Biochemist: The target is a YhcH/YjgK/YiaL family protein from Aeromonadaceae, possibly one domain of it.
Target sequence: MIFGNTESLSQALLPAALQHLLSRPELSLEALRAQADGLYELEGKQLFYMLSTNDTKPAAEMRSEFHQQYLDIQLVLDGVEGMAVGPRLVNPEQYAATKPDLYFTNDLTAENQMNLKAGDFVVFYPGEVHRPLCCVGAPAPVRKAVFKVDKTWLAQSTWL
Starting design, a 64-residue minibinder: MSEKAKKVKRIIENMSLEEAELLFMALIALSDFGYGSDYDEEEIEIYEEAIDIAEEVIERKAAQ

Computed backbone of the complex, before any changes:
Amino acid sequence: MIFGNTESLSQALLPAALQHLLSRPELSLEALRAQADGLYELEGKQLFYMLSTNDTKPAAEMRSEFHQQYLDIQLVLDGVEGMAVGPRLVNPEQYAATKPDLYFTNDLTAENQMNLKAGDFVVFYPGEVHRPLCCVGAPAPVRKAVFKVDKTWLAQSTWL
Amino acid sequence: MSEKAKKVKRIIENMSLEEAELLFMALIALSDFGYGSDYDEEEIEIYEEAIDIAEEVIERKAAQ
């Protein structure tokens, strides 16, 4: 898990491929804010993102999740998002589902709270638990970009 | 599998490669926008089945 801000991107010490991705002028905070909500393809199903505006809810109404195929880059564009986060599960491979890329867990004991504002991002690796769209104070709208990065694409990247 | 999930399966199985890829990407991305907080077991089943079938359609059609 990597937490950073787009104004200090080099300080996040991202893998080179992800730093190059977020350095693209068309994916700057300003450029993303100017795009309509929707799905955007960068490298087919290996690399894409969605822009969406959603209302935050009390943490008790949200579910904790993780992925196994895709990394997330979750970037706040406008508003504030509360998020419960946890390190990689000890044995994420023991979850029974060969289901595409959404896993739920009811174990919240290892989760930590973070609050994301505009320009803040978190990179979630496979197996890292997160509970998104928690309100900070009262429920309010938040707009964010979620990048989906196929782990095999990242592993094969030559951006060094 | 519920009757709704069976109906969704039949719809997705008839998609083109391009349609199945767009659906797959949208469903994968939507998981991070608060999916499942208000959903019951049937709704979760339908969602997960849709992703599985979209992936299968992509694999089948990409091999042709």
């Amino acid at each position: 898990m990597i937490f950073g801000n787009t104004e200090s991107l080099s300080q996040a010490l991202l893998p080179a491929a992800l730093q190059h991705l977020l350095s693209r002028p068309e994916l700057s905070l300003e450029a993303l804010r100017a795009q309509a909500d929707g799905l955007y393809e960068l490298e087919g199903k290996q690399l894409f993102y969605m822009l969406s505006t959603n209302d935050t809810k009390p943490a008790a109404e949200m579910r904790s999740e993780f992925h196994q195929q895709y990394l997330d880059i979750q970037l706040v564009l406008d508003g504030v998002e509360g998020m419960a986060v946890g390190p990689r599960l000890v044995n994420p491979e023991q979850y029974a589902a060969t289901k595409p890329d959404l896993y739920f867990t009811n174990d919240l004991t290892a989760e930590n709270q973070m609050n994301l504002k505009a320009g803040d991002f978190v990179v979630f690796y496979p197996g890292e638990v997160h509970r998104p769209l928690c309100c900070v104070g009262a429920p309010a709208p938040v707009r964010k970009a979620v990048f989906k990065v196929d782990k095999t694409w990242l592993a094969q990247s030559t951006w060094l | 599998m519920s009757e709704k999930a069976k109906k969704v399966k039949r719809i997705i199985e008839n998609m083109s490669l391009e349609e199945a890829e767009l659906l797959f990407m949208a469903l994968i991305a939507l998981s991070d926008f608060g999916y499942g907080s208000d959903y019951d077991e049937e709704e979760i089943e339908i969602y997960e089945e849709a992703i599985d079938i979209a992936e299968e359609v992509i694999e089948r059609k990409a091999a042709q």
Every structure and every effect on binding discussed here is the output of a prediction model, not a laboratory measurement. What is the net effect on predicted binding when the starting design is altered to give the M25F + Y35I variant?

Structural biologist: A net loss in predicted binding, so the starting design stays the running best. Met25, on the binder's helix 2, lies against target Leu39, Glu41, Lys45 and Phe48. Tyr35, in the following loop, only grazes Leu102 and Phe104. The model can't place the variant reliably, so its new contacts are unknown. Phe25 may be too bulky and rigid for a spot that flexible methionine fills, but the swaps came together and neither can be blamed alone.

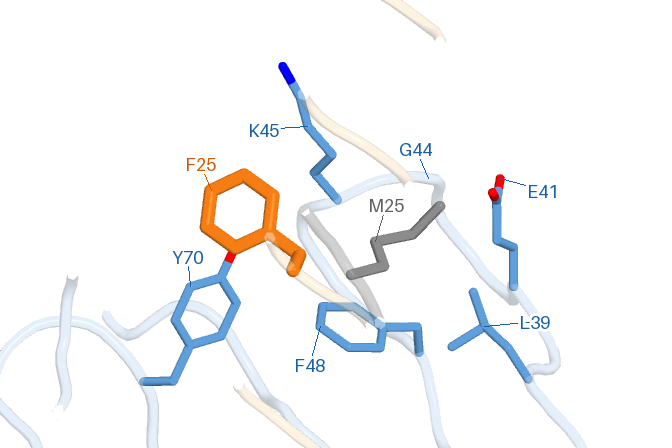
Close-up of M25F, old side chain gray, new one orange, with target residues including Leu39, Glu41, Lys45 and Phe48 in blue. Each close-up shows one of several predicted models, with close polar atoms joined by dashes; only those that persist from model to model count as bonds in the text.

Biochemist: Is the I28V + F33Y + I44E variant worth synthesizing if my goal is tighter predicted binding?

Structural biologist: No, it is predicted to bind less well, and the running best is unchanged. Ile28 and Phe33 are on helix 2, Ile44 on helix 3. Ile28 touches target Phe48, Tyr70 and Lys148; Phe33 fills a pocket of Met50, Ser52, Asn54, Lys144 and Val146; Ile44 just meets Arg63. The variant has no dependable pose. Tyrosine's added hydroxyl may sit poorly in Phe33's pocket, though three swaps at once leave the cause open.

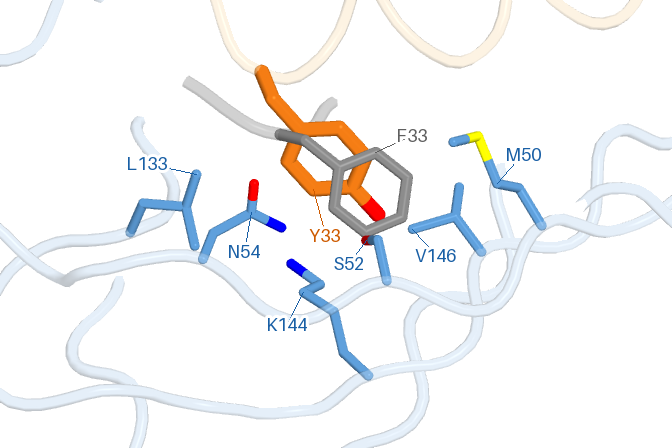
Close-up of F33Y beside target Met50, Ser52, Asn54, Lys144 and Val146.

Biochemist: So if I introduce F33A alone, does predicted binding go down?

Structural biologist: Yes, it drops in the prediction, and the swap is not kept. This design isolates the position. Phe33 covers Met50, Ser52, Asn54, Lys144 and Val146 on the target, and alanine is too small to reach as much of that surface. The likely reason is lost nonpolar contact, although the variant's own pose is too uncertain to confirm it.

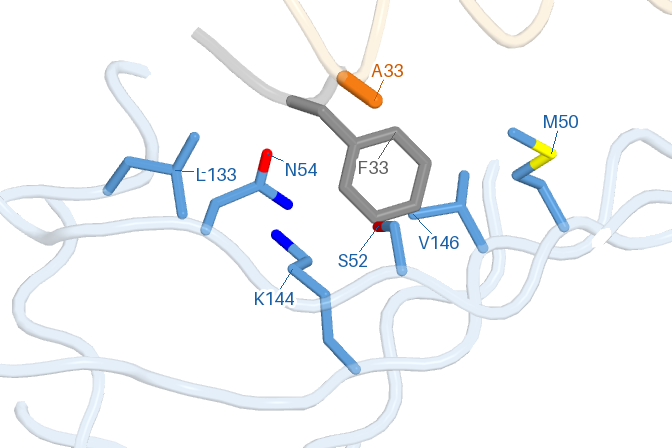
Close-up of F33A beside target Met50, Ser52, Asn54, Lys144 and Val146.

Biochemist: Does N14S, on helix 1, weaken or strengthen predicted binding to the target?

Structural biologist: Strengthens, by a large predicted margin; N14S becomes the running best. Neither Asn14 nor Ser14 holds a steady target contact. Elsewhere, Ser31 gains a hydrogen bond to target Glu65 and contact with Phe104, and Ile28's backbone hydrogen-bonds to Lys148, while Asp38 loses its salt bridge with Lys57. Those shifts don't clearly explain so large a gain.

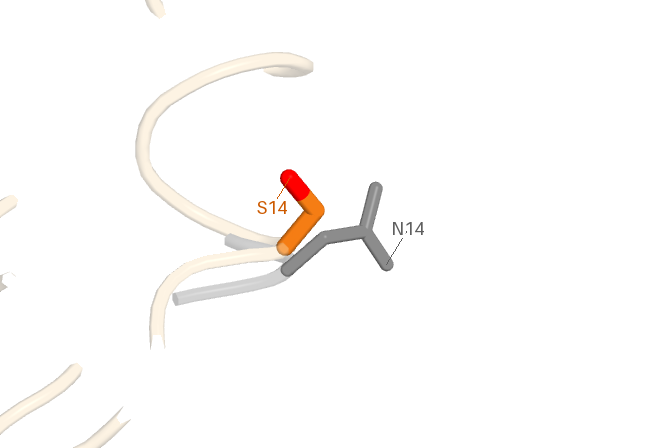
Close-up of N14S, with no target residue near enough to be drawn.

Biochemist: Will L30F + D52Y let the binder engage the target more strongly in the prediction?

Structural biologist: No, far less strongly by prediction, so N14S remains the running best. On helix 2, Leu30 rests on target Met50, and Phe30 still does. On helix 3, Asp52 only brushes Pro100, whereas Tyr52 sits firmly against it. The design loses Ser31's hydrogen bond to Glu65 and its contact with Phe104. Perhaps the larger side chains disturb the fit nearby; the two effects can't be separated.

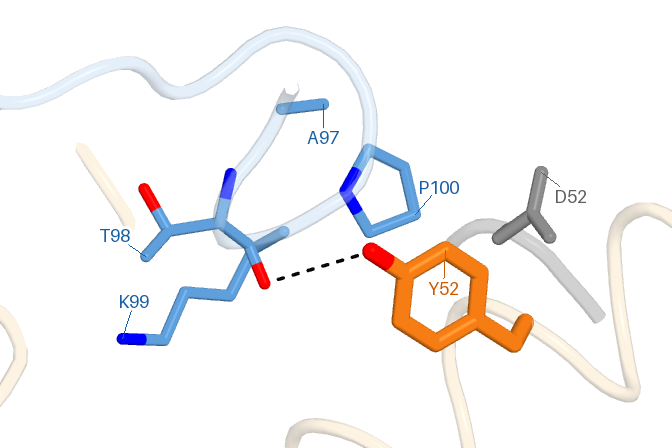
Close-up of D52Y beside target Ala97, Thr98, Lys99 and Pro100.

Biochemist: What is the net effect on predicted binding when the running best is altered to give the L30R + D32E variant?

Structural biologist: A large net loss in predicted binding; the running best stands. Both positions are on helix 2. Leu30 covers Met50. Asp32 forms a salt bridge with Lys148 and hydrogen bonds to His67, Gln74 and His130, despite lying near acidic Glu65 and Asp72. The variant's pose is unreliable. Glutamate keeps the charge but is longer, and arginine puts charge where leucine met a nonpolar side chain; either could hurt.

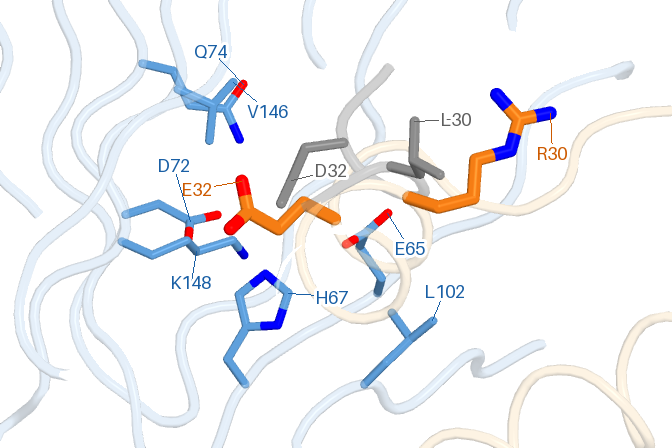
Close-up of L30R and D32E laid onto the earlier design's pose, with target residues including Glu65, His67, Asp72 and Lys148.

Biochemist: Is the L22T + A26T + S37N variant worth synthesizing if my goal is tighter predicted binding?

Structural biologist: Yes, likely worth it: binding is predicted to improve, and all three swaps are carried forward. On helix 2, Thr22 still only skims Leu39 and Glu41, while Thr26 settles against Met50, which Ala26 hardly reached. In the loop, Ser37 already touches Met62 and uses its backbone to hydrogen-bond Arg63. Asn37 keeps both, and its side chain adds hydrogen bonds to the backbone of Glu61 and Arg63. Its longer amide probably helps, but no single swap is isolated.

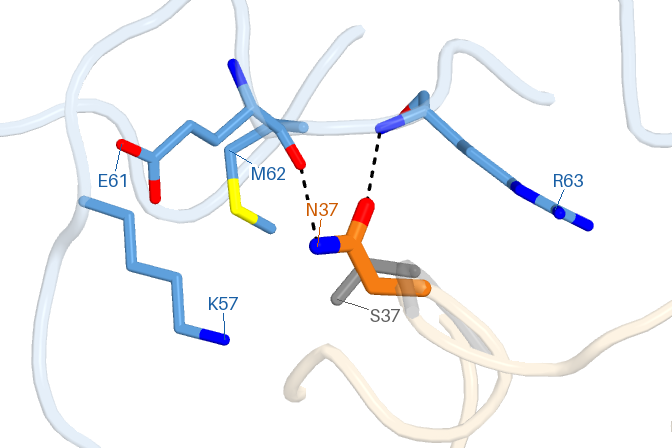
Close-up of S37N beside target Lys57, Glu61, Met62 and Arg63.

Biochemist: So if I introduce T22K + G36K + I51L, does predicted binding go down?

Structural biologist: Yes, it drops sharply in the prediction, and the running best stays put. Lys22 keeps only a faint touch on Leu39. In the loop, Lys36 comes near target Lys57, a plausible repulsion. On helix 3, Leu51 keeps Pro100 but loses Leu102, which Ile51 also touched. Ser31 again loses Glu65 and Phe104. The blame can't be divided among the three.

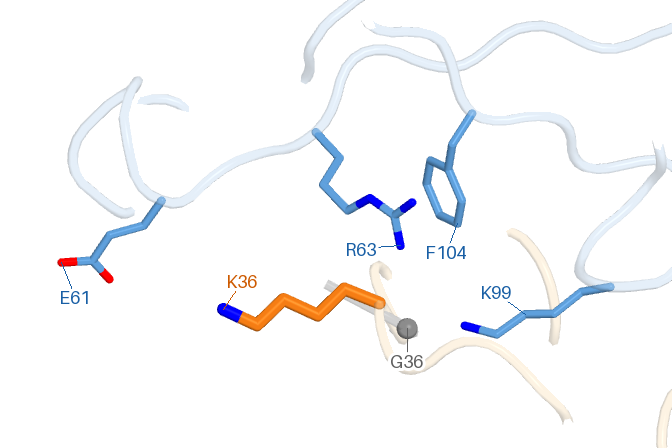
Close-up of G36K beside target Glu61, Arg63, Lys99 and Phe104.

Biochemist: Does M25L + D32K weaken or strengthen predicted binding to the target?

Structural biologist: Weakens, by a wide predicted margin; the swaps are dropped. Met25 spans Leu39, Glu41, Lys45 and Phe48, and Asp32 pairs with Lys148. No trustworthy pose emerges for the variant. Lys32 would reverse the charge facing Lys148, a likely source of harm, but Leu25 changes at the same time.

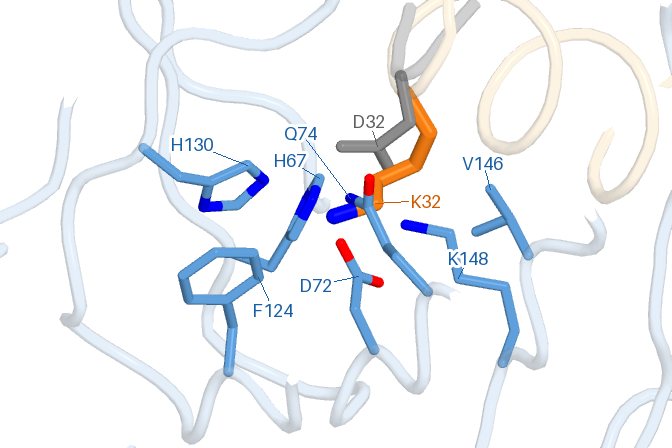
Close-up of D32K laid onto the earlier design's pose, with target residues including His67, Asp72, Gln74 and Lys148.

Biochemist: Will E48L + D52E, both on helix 3, let the binder engage the target more strongly in the prediction?

Structural biologist: Yes, more strongly by prediction, and this becomes the running best. Glu48 touches only Pro100; Leu48 covers Pro100, Leu102 and Phe104. Asp52 barely meets Thr98 and Pro100, whereas the longer Glu52 lies along Lys99. Ile28 gains Asp101 but gives up its backbone hydrogen bond to Lys148. A nonpolar side chain suits the first patch and an acid suits the lysine, though the swaps aren't tested separately.

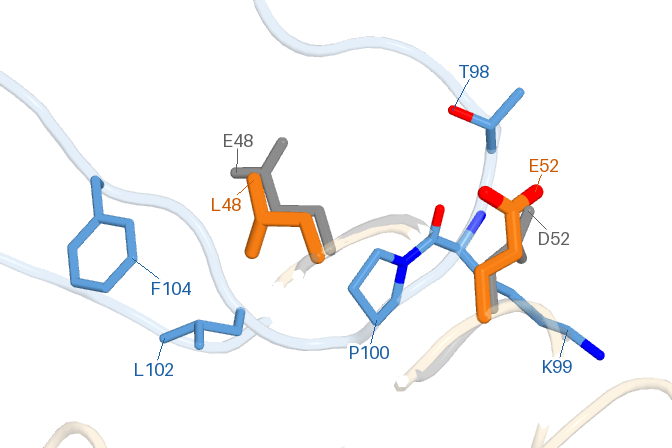
Close-up of E48L and D52E beside target Thr98, Lys99, Pro100, Leu102 and Phe104.

Biochemist: What is the net effect on predicted binding when the running best is altered to give the L30M + D32M variant?

Structural biologist: A large net loss in predicted binding, so nothing is carried forward. Leu30's contact with Met50 and Asp32's polar network around Lys148 can't be traced in the variant, which lacks a dependable pose. Met32 has no charge to pair with Lys148, a probable cost, but Met30 may contribute too.

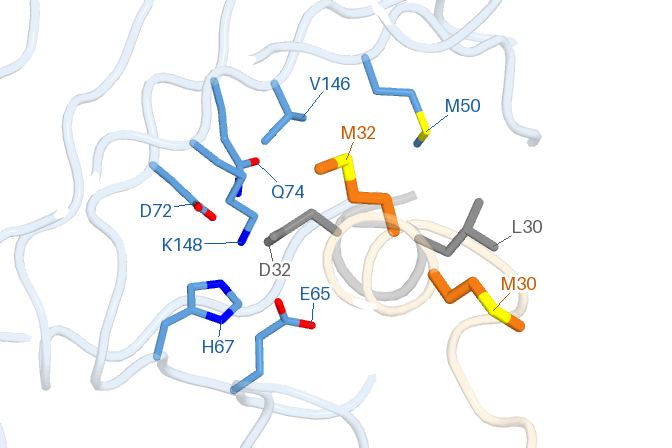
Close-up of L30M and D32M, with target residues including Met50, Glu65, His67, Asp72 and Lys148.

Biochemist: Is the I28L + G36P variant worth synthesizing if my goal is tighter predicted binding?

Structural biologist: Probably not; predicted binding looks unchanged, and the running best is kept. Ile28 touches Phe48 and Asp101, while Leu28 turns to Tyr70. Pro36 keeps Gly36's backbone hydrogen bond to Arg63 and adds contact with Phe104, but Tyr47 loses Phe104. These gains and losses may roughly cancel.

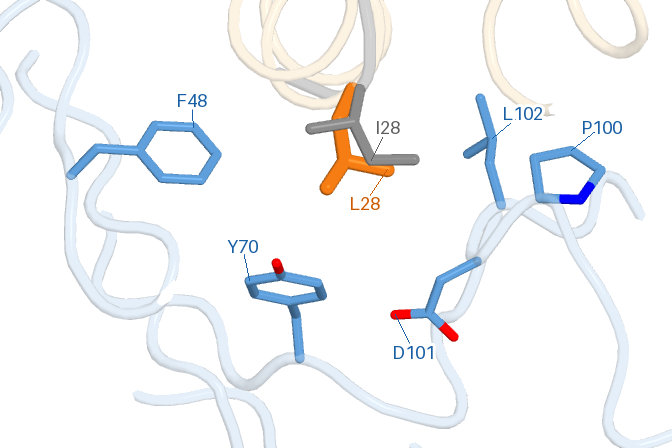
Close-up of I28L beside target Phe48, Tyr70, Pro100, Asp101 and Leu102.

Biochemist: So if I introduce D32F + L48F, does predicted binding go down?

Structural biologist: Yes, it drops steeply in the prediction, and both swaps are left out. Asp32 is hydrogen-bonded and salt-bridged to the target, while Leu48 covers Pro100, Leu102 and Phe104. The variant can't be placed with confidence. Phe32 would bring a large nonpolar ring to a charged, polar site, a likely mismatch, but Phe48's share is unknown.

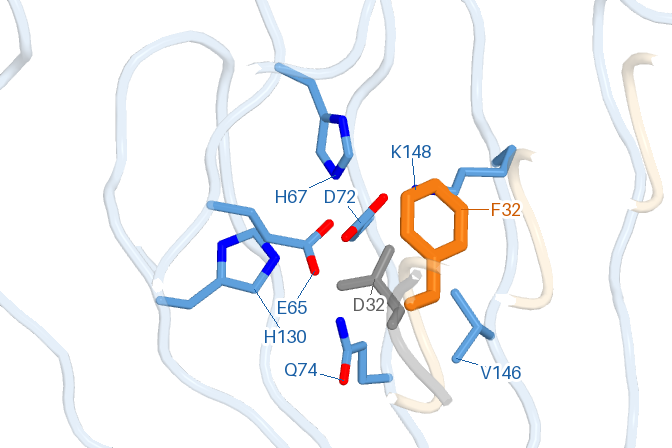
Close-up of D32F laid onto the earlier design's pose, with target residues including Glu65, His67, Asp72, His130 and Lys148.

Biochemist: Does D32K + Y35K weaken or strengthen predicted binding to the target?

Structural biologist: Weakens, by a large predicted margin; the running best holds. Tyr35 merely grazes Asn54 and Phe104, so Asp32 has more contacts to lose. Lys32 can't form Asp32's salt bridge with Lys148 and may repel that residue instead. The pose is unreliable, and the paired design doesn't isolate either lysine.

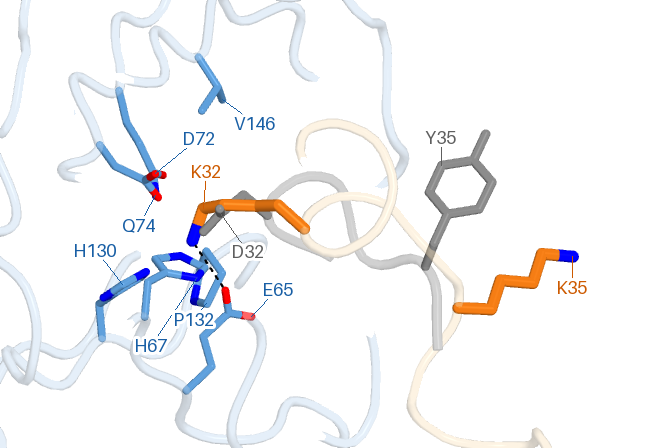
Close-up of D32K and Y35K, with target residues including Glu65, His67, Asp72, Gln74 and His130.

Biochemist: Will I28R alone let the binder engage the target more strongly in the prediction?

Structural biologist: No, far less strongly by prediction, and it is rejected. Arg28 keeps Ile28's contacts with Phe48 and Asp101 and even adds a salt bridge with Asp101. The only listed loss is Glu55's contact with Lys99. These contacts don't account for the size of the drop; a charged side chain beside Phe48 may carry a cost they don't show.

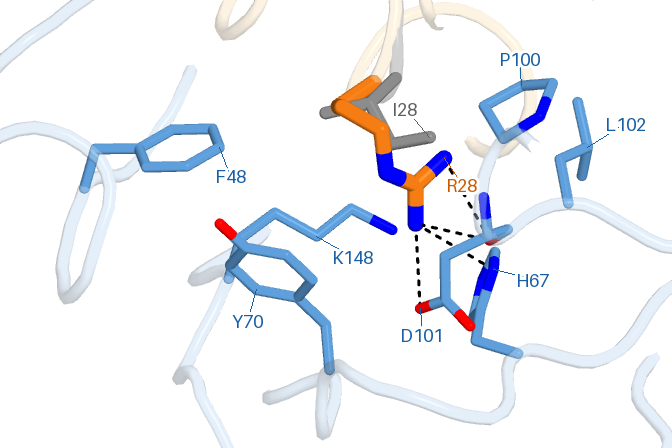
Close-up of I28R, with target residues including Phe48, Tyr70, Asp101 and Lys148.

Biochemist: What is the net effect on predicted binding when the running best is altered to give the L30I + D32I + E55V variant?

Structural biologist: A large net loss in predicted binding; the running best is unchanged. Leu30 meets Met50, Asp32 pairs with Lys148, and Glu55, on helix 3, lies against Lys99. Ile32 and Val55 both remove negative charge near target lysines, a reasonable explanation. With no firm pose and three swaps, it stays tentative.

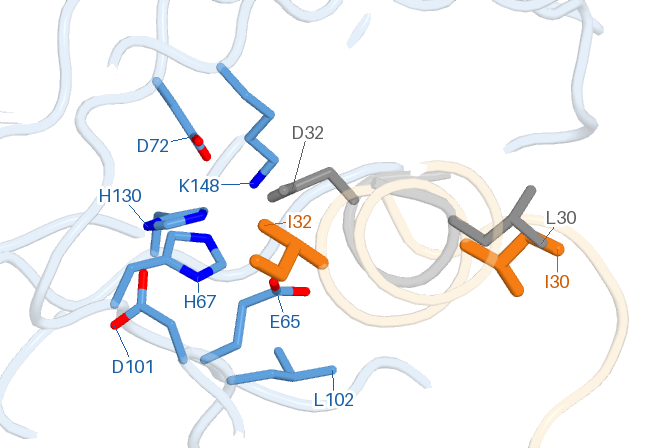
Close-up of L30I and D32I laid onto the earlier design's pose, with target residues including Glu65, His67, Asp72 and Lys148.

Biochemist: Is the D32S + E55R variant worth synthesizing if my goal is tighter predicted binding?

Structural biologist: No, its predicted binding is weaker, so neither swap is adopted. Ser32 keeps a hydrogen bond to His67 and gains others to Asp72 and Lys148, but loses the salt bridge with Lys148 and the hydrogen bonds to Gln74 and His130. Arg55 no longer holds Lys99, as expected for like charges. Ser31 also loses Glu65. Either swap could be responsible.

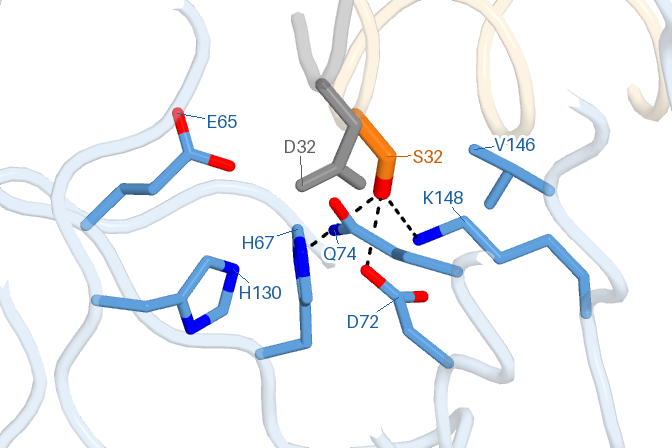
Close-up of D32S, with target residues including His67, Asp72, Gln74, His130 and Lys148.

Biochemist: So if I introduce F24Q + Y35H, does predicted binding go down?

Structural biologist: Yes, predicted binding drops, and the running best stands. Phe24, on helix 2, covers Lys45 and Tyr70; Gln24 offers only a hydrogen bond to Lys45. His35 still skims Phe104 but leaves Asn54. Losing the aromatic surface against Tyr70 is a likely cause, though His35 came along with it.

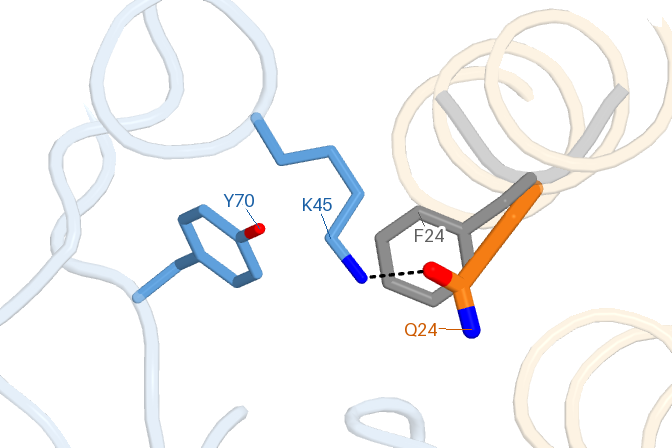
Close-up of F24Q beside target Lys45 and Tyr70.

Biochemist: Which design is the overall best?

Structural biologist: The one completed by E48L + D52E. It also carries N14S, L22T, A26T and S37N, and is predicted to bind far better than the starting design.
Final design: MSEKAKKVKRIIESMSLEEAETLFMTLIALSDFGYGNDYDEEEIEIYLEAIEIAEEVIERKAAQ

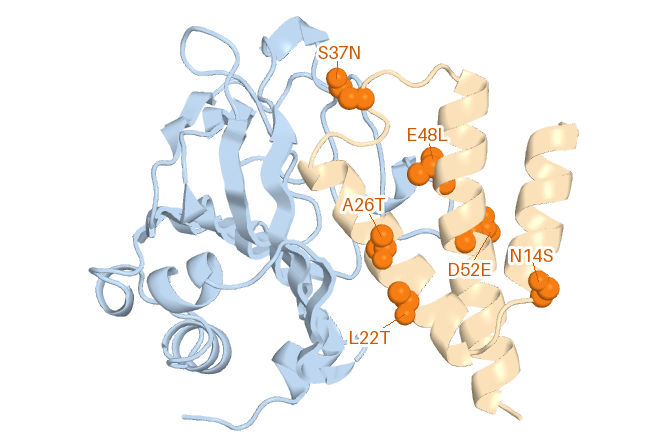
The whole final complex, target pale blue and binder pale orange, with side chains that differ from the start as orange spheres.

Biochemist: What does this target want from a binder?

Structural biologist: The predictions favor a nonpolar helix 2 face with one acid set into it. Phe33 has the clearest support: alanine alone weakens predicted binding there. Keep Phe24 aromatic, Met25 as methionine and Leu30 as leucine, although their replacements were only tested in company. At position 28, avoid arginine, which fares far worse in the prediction even alone; leucine looks tolerable.

Keep Asp32. Glutamate, lysine, serine and nonpolar replacements all appear in losing designs, always with another swap, so the case is consistent but not isolated. It fits a short acid that reaches Lys148 and its polar neighbors.

In the loop, Asn37 suits the exposed backbone of Glu61 and Arg63, and lysine at 36 is probably best avoided near Lys57, though neither was tested alone. On helix 3, the predictions favor a nonpolar Leu48 against Pro100, Leu102 and Phe104, with acids at 52, 55 and 59 facing Lys99. Finally, N14S is a reminder that a residue far from the target can matter greatly in the prediction, for reasons the contacts don't reveal.